# Fitting a minibinder to a mannose-specific IIB component

The surface covered by this binder is a helix with exposed phenylalanine, methionine and leucine side chains, together with nearby charged loops and part of another helix. It belongs to the target, the mannose-specific IIB component of a phosphotransferase system (PTS) from Bacilli.

Target sequence: MIKVIRVDHRLLHGQVIFSWTKFANIERVIVIDTATANDDFKKMSLKLAKPEDVRLNVFSVDKAISKIDQIKALKDNIMLLFANVTELSKFIDAYGPVEEINYGLVPSKPDAKRFSNAIYLTPDEVMLTKKMCDQGIKISMQQVPSANKEFLNNLI

Starting binder, 80 residues in three helices: DSESKFMTIEELIRFLRLILEIMKKRISKKKRKKIKSFVKKIYKKFLSQKDYFSEEQQREFEKLLRYVMEKLKEMEEENQ

Here is the predicted structure of the unmutated complex.
């Protein structure tokens, strides 16, 4: 069952991800990131970064879309983990509406507006986020599970 | 692609720093062996492109690589 859907530019790197995997009793992380799926060095670094008791899949967004039925059939406690809003939006378009998505880290970049210390969105990323909000999806900004949720739905 | 993609010295150094971050936590013997294998691949990639890097860049990379190898050795001794 999917327990967490998160956008985090660092993917599995850093200590924050361990807070999320413990909090949701995650048994499997599915990283959905096309650049990572096509880069042997990035894939190997993620295999090393993951918690030892957590299974890891790394898919391109297109491969993840092709496997939606298999993902839905998994009994594991699953985290879906995206590096960026664009590939998240593409996956959600195919997967269908979900209850909540967590924006953990979307870094500053040209033309991005600041929504929190950790979340910066370009105009295109705002449009994609609005589309998901319009589908009834709650988009939270929450770096660690113990932090208060702030919803982008109220700010867009 | 899947073939010989050029990696900048900054990218190679970044992977070594990611390994150091991973090693801040206690890691199993199995994971230490995988880290050693990955460090060897990073070093092989550096060597294959060494002529594209300045002497200062080479020294910076080699200094960091040595530090990573020392940390791996310390972890092996702690588990004996």
């Amino acid at each position: 069952m999917i327990k967490v859907i998160r956008v985090d530019h660092r993917l599995l790197h850093g200590q924050v991800i361990f807070s999320w995997t413990k909090f949701a009793n995650i048994e499997r992380v599915i990283v959905i990131d096309t650049a990572t799926a096509n880069d042997d060095f990035k894939k190997m670094s993620l295999k090393l970064a993951k918690p030892e008791d957590v299974r890891l899949n790394v898919f391109s967004v297109d491969k993840a879309i092709s496997k939606i039925d298999q993902i839905k059939a998994l009994k594991d406690n699953i985290m879906l983990l995206f590096a960026n809003v664009t590939e998240l939006s593409k996956f959600i378009d195919a997967y269908g509406p979900v209850e909540e998505i967590n924006y953990g880290l979307v870094p500053s970049k040209p033309d991005a507006k600041r929504f929190s210390n950790a979340i910066y969105l370009t105009p295109d990323e705002v449009m994609l986020t609005k589309k998901m909000c319009d589908q009834g999806i709650k988009i939270s900004m929450q770096q660690v599970p113990s932090a208060n949720k702030e919803f982008l739905n109220n700010l867009i | 692609d899947s073939e010989s993609k050029f990696m900048t010295i900054e990218e190679l150094i970044r992977f070594l720093r990611l390994i150091l971050e991973i090693m801040k936590k206690r890691i199993s013997k199995k994971k230490r062996k995988k880290i050693k294998s990955f460090v060897k691949k990073i070093y092989k990639k550096f060597l294959s492109q060494k002529d594209y890097f300045s002497e200062e860049q080479q020294r910076e990379f080699e200094k960091l690589l040595r530090y990573v190898m020392e940390k791996l050795k310390e972890m092996e001794e702690e588990n004996q």

All structures here are predicted, and every binding outcome is computed from them rather than measured. Substitutions are always in the binder, and each candidate is compared with the current lead, the best design up to that point.

## The N-terminus and the two contact helices

Would D1S be preferred over the starting design for engaging the target? Yes, it is predicted to bind better and becomes the current lead. Neither aspartate nor serine holds a steady target contact at this loop position, so contacts do not explain the gain. Removing a negative charge may ease repulsion from target D39 and D40.

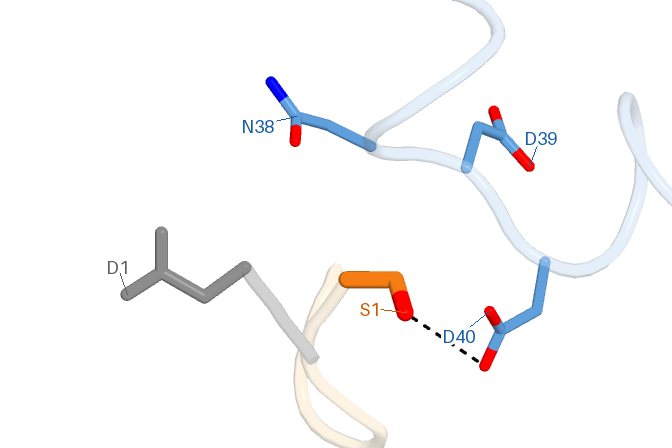
D1S, with the old binder laid onto the new pose, showing the old side chain in gray, the new one in orange and target N38, D39 and D40 in blue. Each close-up shows one of several predicted models, with close polar atoms joined by dashes; the text goes by what most predictions agree on, which may be fewer bonds.

Is K45M a good or a bad idea for binding? A bad idea: predicted binding drops sharply. In the current lead, this helix 2 lysine rests against target F41, whereas the candidate has no reliable bound pose. Methionine could also pack there, so the positive charge may matter.

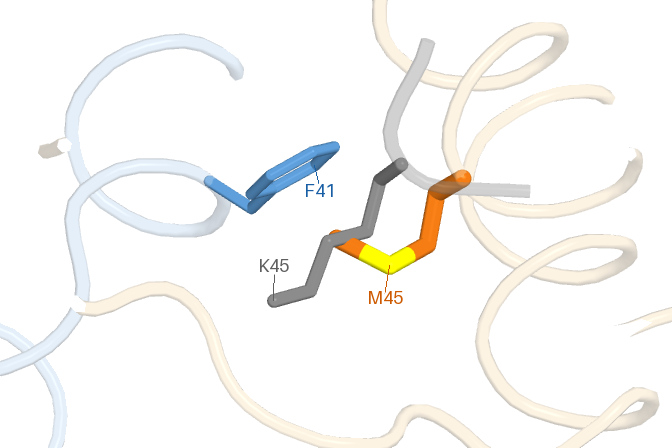
K45M beside target F41.

Would L18Y help or hurt the interaction? It is predicted to hurt badly. The helix 1 leucine sits against target H13, and with tyrosine the binder cannot be placed confidently. The larger ring may not fit.

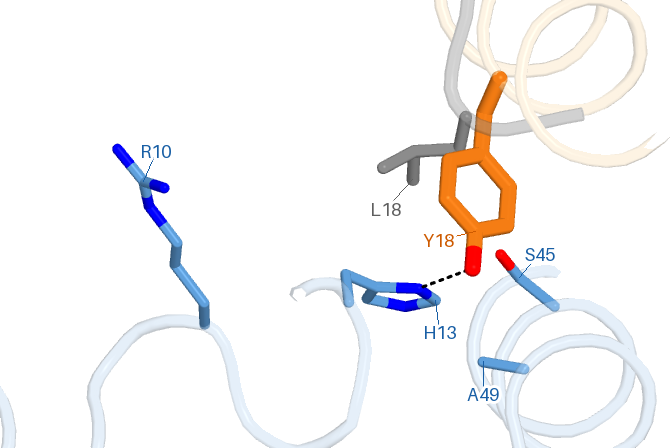
L18Y with target R10, H13, S45 and A49.

Would I22V/K34L/F38L be preferred over the current lead? No, the lead is expected to bind far better. There, binder I22 meets target L48 and A49, binder K34 grazes target L48, and binder F38 covers target F41, M44, S45 and L48. The candidate yields no dependable complex. Shrinking two packing side chains may be responsible, but their effects cannot be separated from that of K34L.

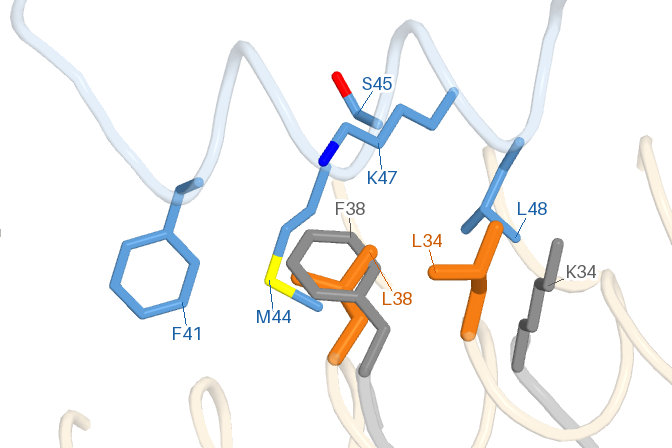
F38L and K34L with target F41, M44, S45, K47 and L48.

Is K31M a good idea for binding? No, modelled binding falls steeply. This helix 2 lysine hydrogen-bonds to the backbone of target L48 and K50 and leans on target E52. Methionine cannot donate those bonds, which may explain why its pose is uncertain.

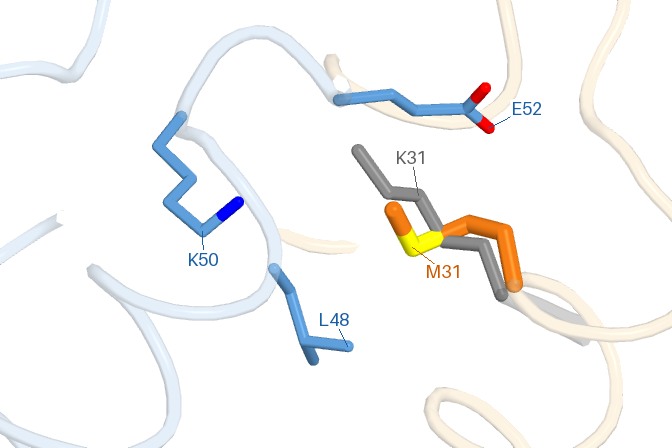
K31M with target L48, K50 and E52.

Would F38T help or hurt? It hurts greatly in the prediction. The phenylalanine spans the target helix from F41 to L48, while threonine gives no trustworthy pose. A small polar side chain probably cannot cover this mostly nonpolar patch.

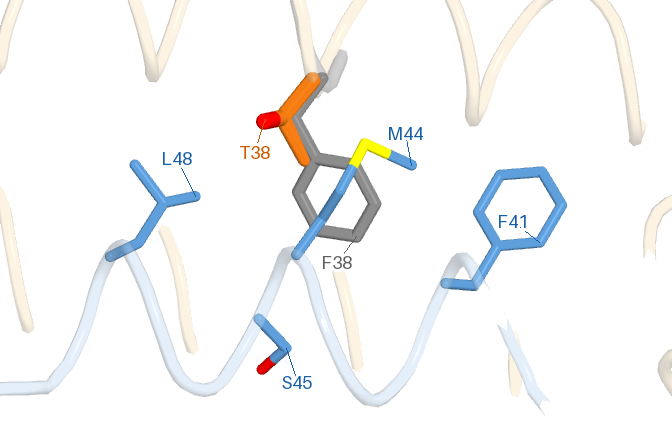
F38T with target F41, M44, S45 and L48.

Would K31R be preferred over the current lead? Yes, it is predicted to bind better and is carried forward with D1S. Arginine keeps the hydrogen bonds to the backbone of target L48 and K50, adds one to that of target K47, and lies against target L48 and E52. Binder S28 also gains a backbone hydrogen bond to target E52. Arginine's broad hydrogen-bonding tip seems to outweigh its closeness to the positive target K50.

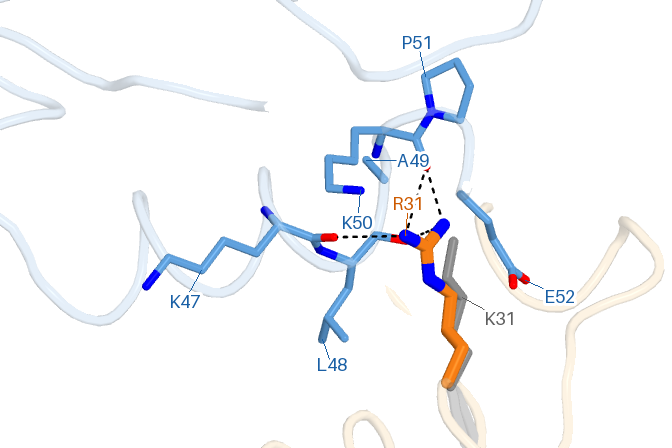
K31R with target K47, L48, A49, K50, P51 and E52.

Is K34L alone a good or a bad idea? A bad one: computed affinity drops a long way. The helix 2 lysine only brushes target L48, while leucine packs against it, and binder L18 gains contact with target S45. However, binder E21 loses its salt bridge to target R10, and binder F15 and I22 part from target K42 and A49, respectively. The new packing may pull the binder out of position.

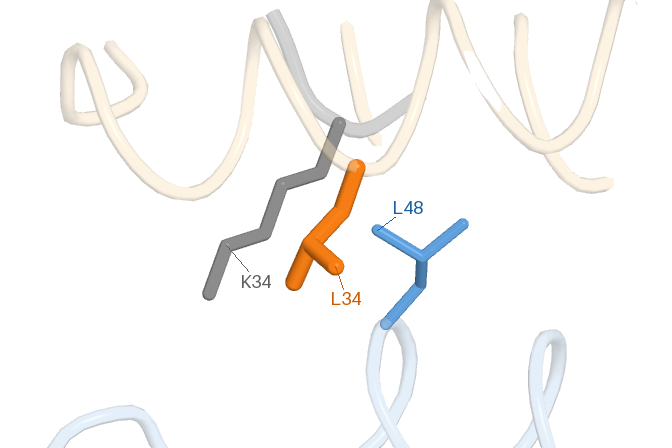
K34L beside target L48.

## Helix 1 and the loop before it

Would L18V help or hurt the interaction? It is expected to hurt severely. Leucine rests on target H13, but the shorter valine only skims target H13 and S45, and the salt bridge from binder E21 to target R10 disappears. Since tyrosine also fares poorly, this site appears to need leucine's size and shape.

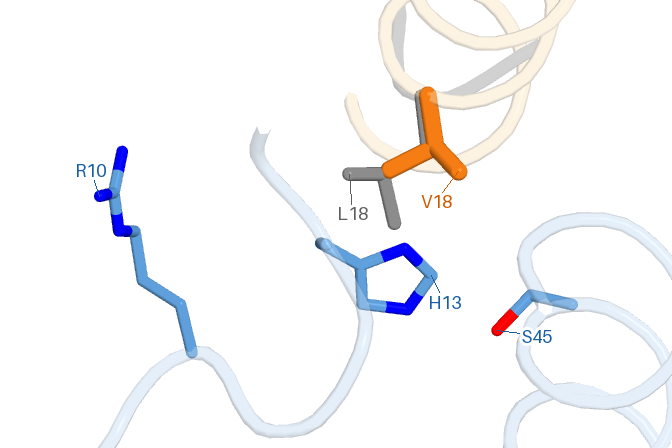
L18V with target R10, H13 and S45.

Would M7I be preferred over the current lead? No, the lead binds far better in the model. The loop methionine lies against target F41, while isoleucine leaves the binding pose unresolved. A flexible, unbranched chain may reach the ring more easily.

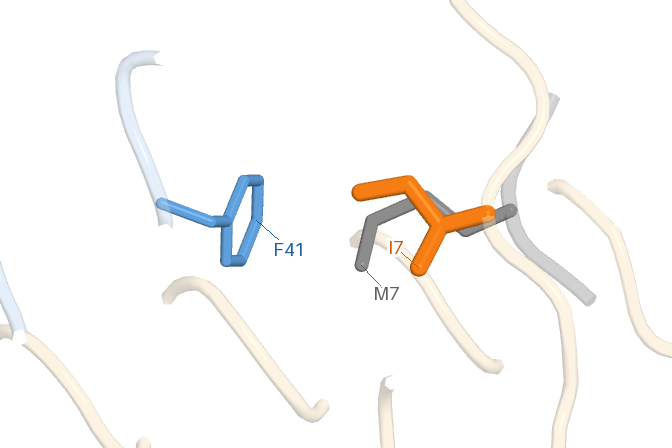
M7I beside target F41.

Is F15I a good idea for binding? No, predicted binding plunges. This helix 1 phenylalanine contacts target F41, K42 and S45, and no convincing complex emerges with isoleucine. The flat aromatic face probably supplies packing that a branched side chain cannot.

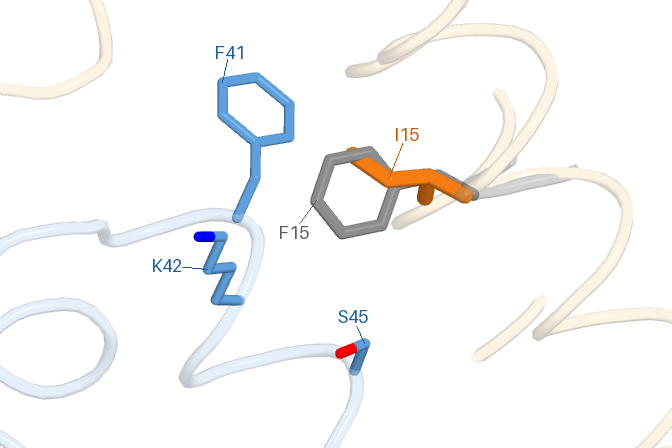
F15I with target F41, K42 and S45.

Would S2N/R14G/L47E help or hurt? It is predicted to help, and all three substitutions join the current lead. Binder position 2 trades a hydrogen bond to target D40 for one to the backbone of target N38. Binder positions 14 and 47, in helices 1 and 2, have no lasting target contact before or after. No candidate isolates any of the three, so the credit belongs to the set.

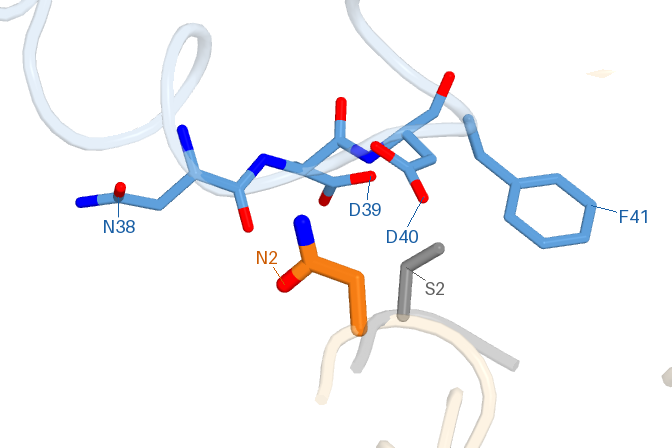
S2N with target N38, D39, D40 and F41.

## The contact helices and positions beyond the interface

Would M7I/I9A/L18V be preferred over the current lead? No, its predicted binding is far weaker. Binder I7 and V18 still reach target F41 and H13, respectively, and binder position 9 has no steady contact either way. Yet the salt bridge to target R10 goes, as do the backbone hydrogen bonds linking binder S28 to target E52 and binder R31 to target K47. Both M7I and L18V fare poorly alone, so either could contribute.

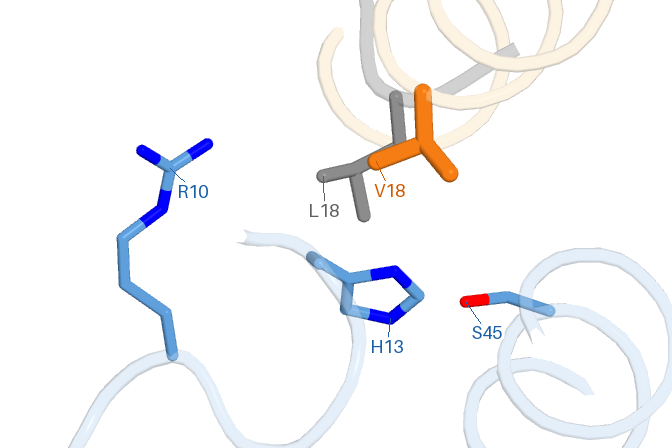
L18V with target R10, H13 and S45.

Is S4G/I22V/K34L a good or a bad idea? A bad idea: modelled binding drops. Binder V22 keeps target L48 but loses target A49, binder L34 settles against target K47 and L48, and binder loop position 4 remains without a steady partner. Binder L18 shifts from target H13 to S45, binder K25 leaves target F18, and the salt bridge to target R10 breaks. Added packing on helix 2 seems to come at the expense of helix 1.

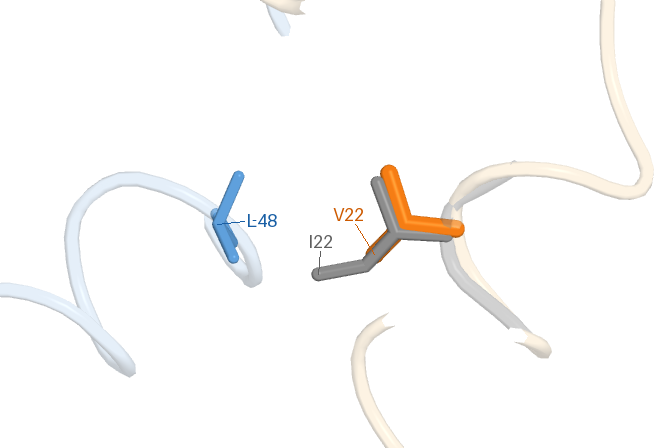
I22V beside target L48, with the old binder laid onto the new pose.

Would L18V/I22V/L72F help or hurt? By prediction, it hurts a great deal. Binder V18 still meets target H13, binder V22 retains only target L48, and binder position 72 in helix 3 makes no steady contact in either form. The salt bridge to target R10, the packing on target F18 and the hydrogen bond to target K47 all vanish. Two shortened side chains may seat helix 1 less well.

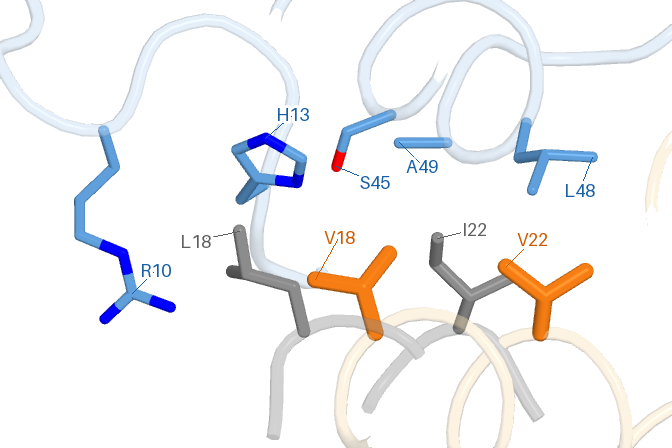
I22V and L18V with target R10, H13, S45, L48 and A49.

Would L18V/K34L/N79A be preferred over the current lead? No, the lead is predicted to bind far better. Binder L34 gains packing on target K47 and L48, but binder V18 scarcely reaches target H13 and S45, and contacts with target R10, F18 and A49 are lost. Binder position 79 in helix 3 has no steady partner before or after, so the other two substitutions, each harmful alone, are the likelier causes.

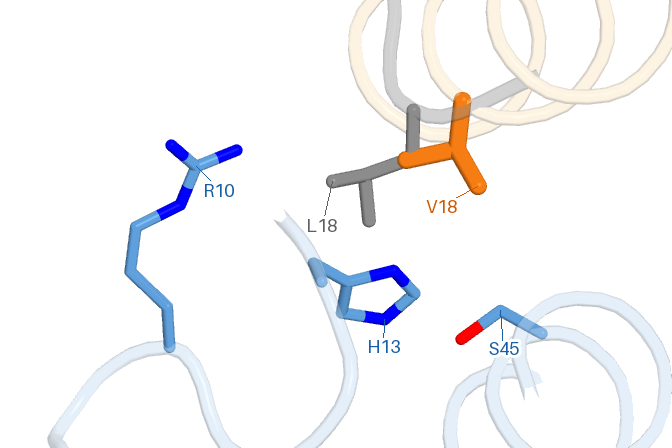
L18V alongside target R10, H13 and S45.

Is L18V/K34L/E78A a good idea for binding? No, computed affinity falls sharply. Binder V18 keeps contact with target H13, binder L34 presses on target L48, and neither residue at binder position 78 in helix 3 steadily engages the target. Contacts with target R10, F18 and A49 disappear again, suggesting the same difficulty with the shared L18V/K34L pair.

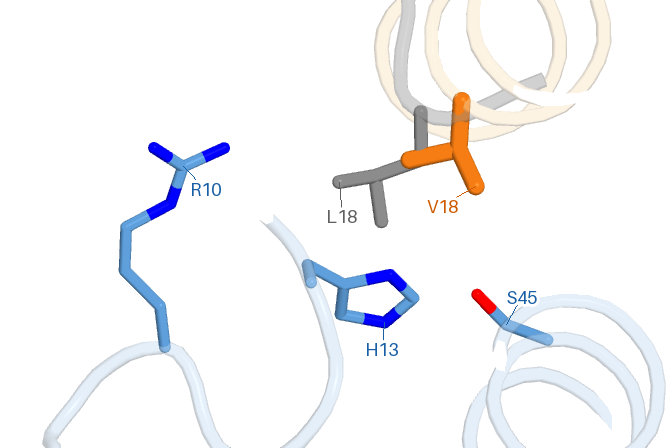
L18V shown with target R10, H13 and S45.

## The whole interface

The best design overall carries D1S/S2N/R14G/K31R/L47E. It is predicted to bind far better than the start, with a confidently modelled interface.

Final binder sequence: SNESKFMTIEELIGFLRLILEIMKKRISKKRRKKIKSFVKKIYKKFESQKDYFSEEQQREFEKLLRYVMEKLKEMEEENQ

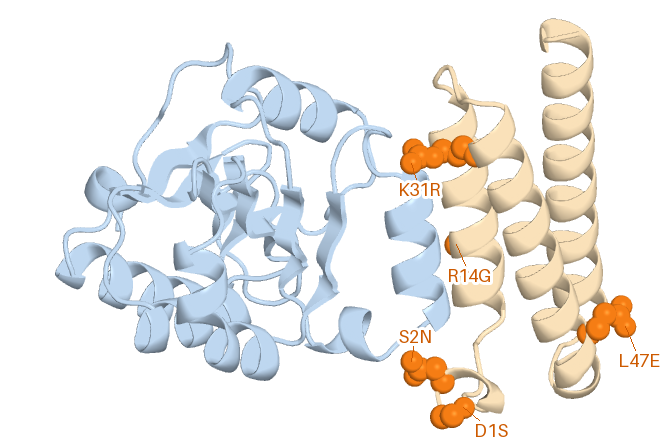
The final complex, with the target in pale blue, the binder in pale orange and the side chains that differ from the start as orange spheres.

The predictions favor broad coverage of the target helix from F41 to A49. On the binder, that means aromatic F15 and F38, flexible M7 and a lysine at 45. Isoleucine also looks preferable at binder position 22, though valine appears there only in combinations.

At the edges, they favor binder R31 donating hydrogen bonds to the target backbone, binder L18 fitting against target H13, and an acidic binder E21 paired with target R10. That last preference is inferred: E21 is never substituted, but every losing candidate with a reliable pose lacks its salt bridge. Serine is also preferred over aspartate at the binder's N-terminus.

The predictions argue against replacing the binder's contact rings with smaller side chains, putting methionine at 31 or 45, or exchanging L18 for valine or tyrosine. They also disfavor leucine at binder position 34, where closer local packing comes with lost contacts elsewhere.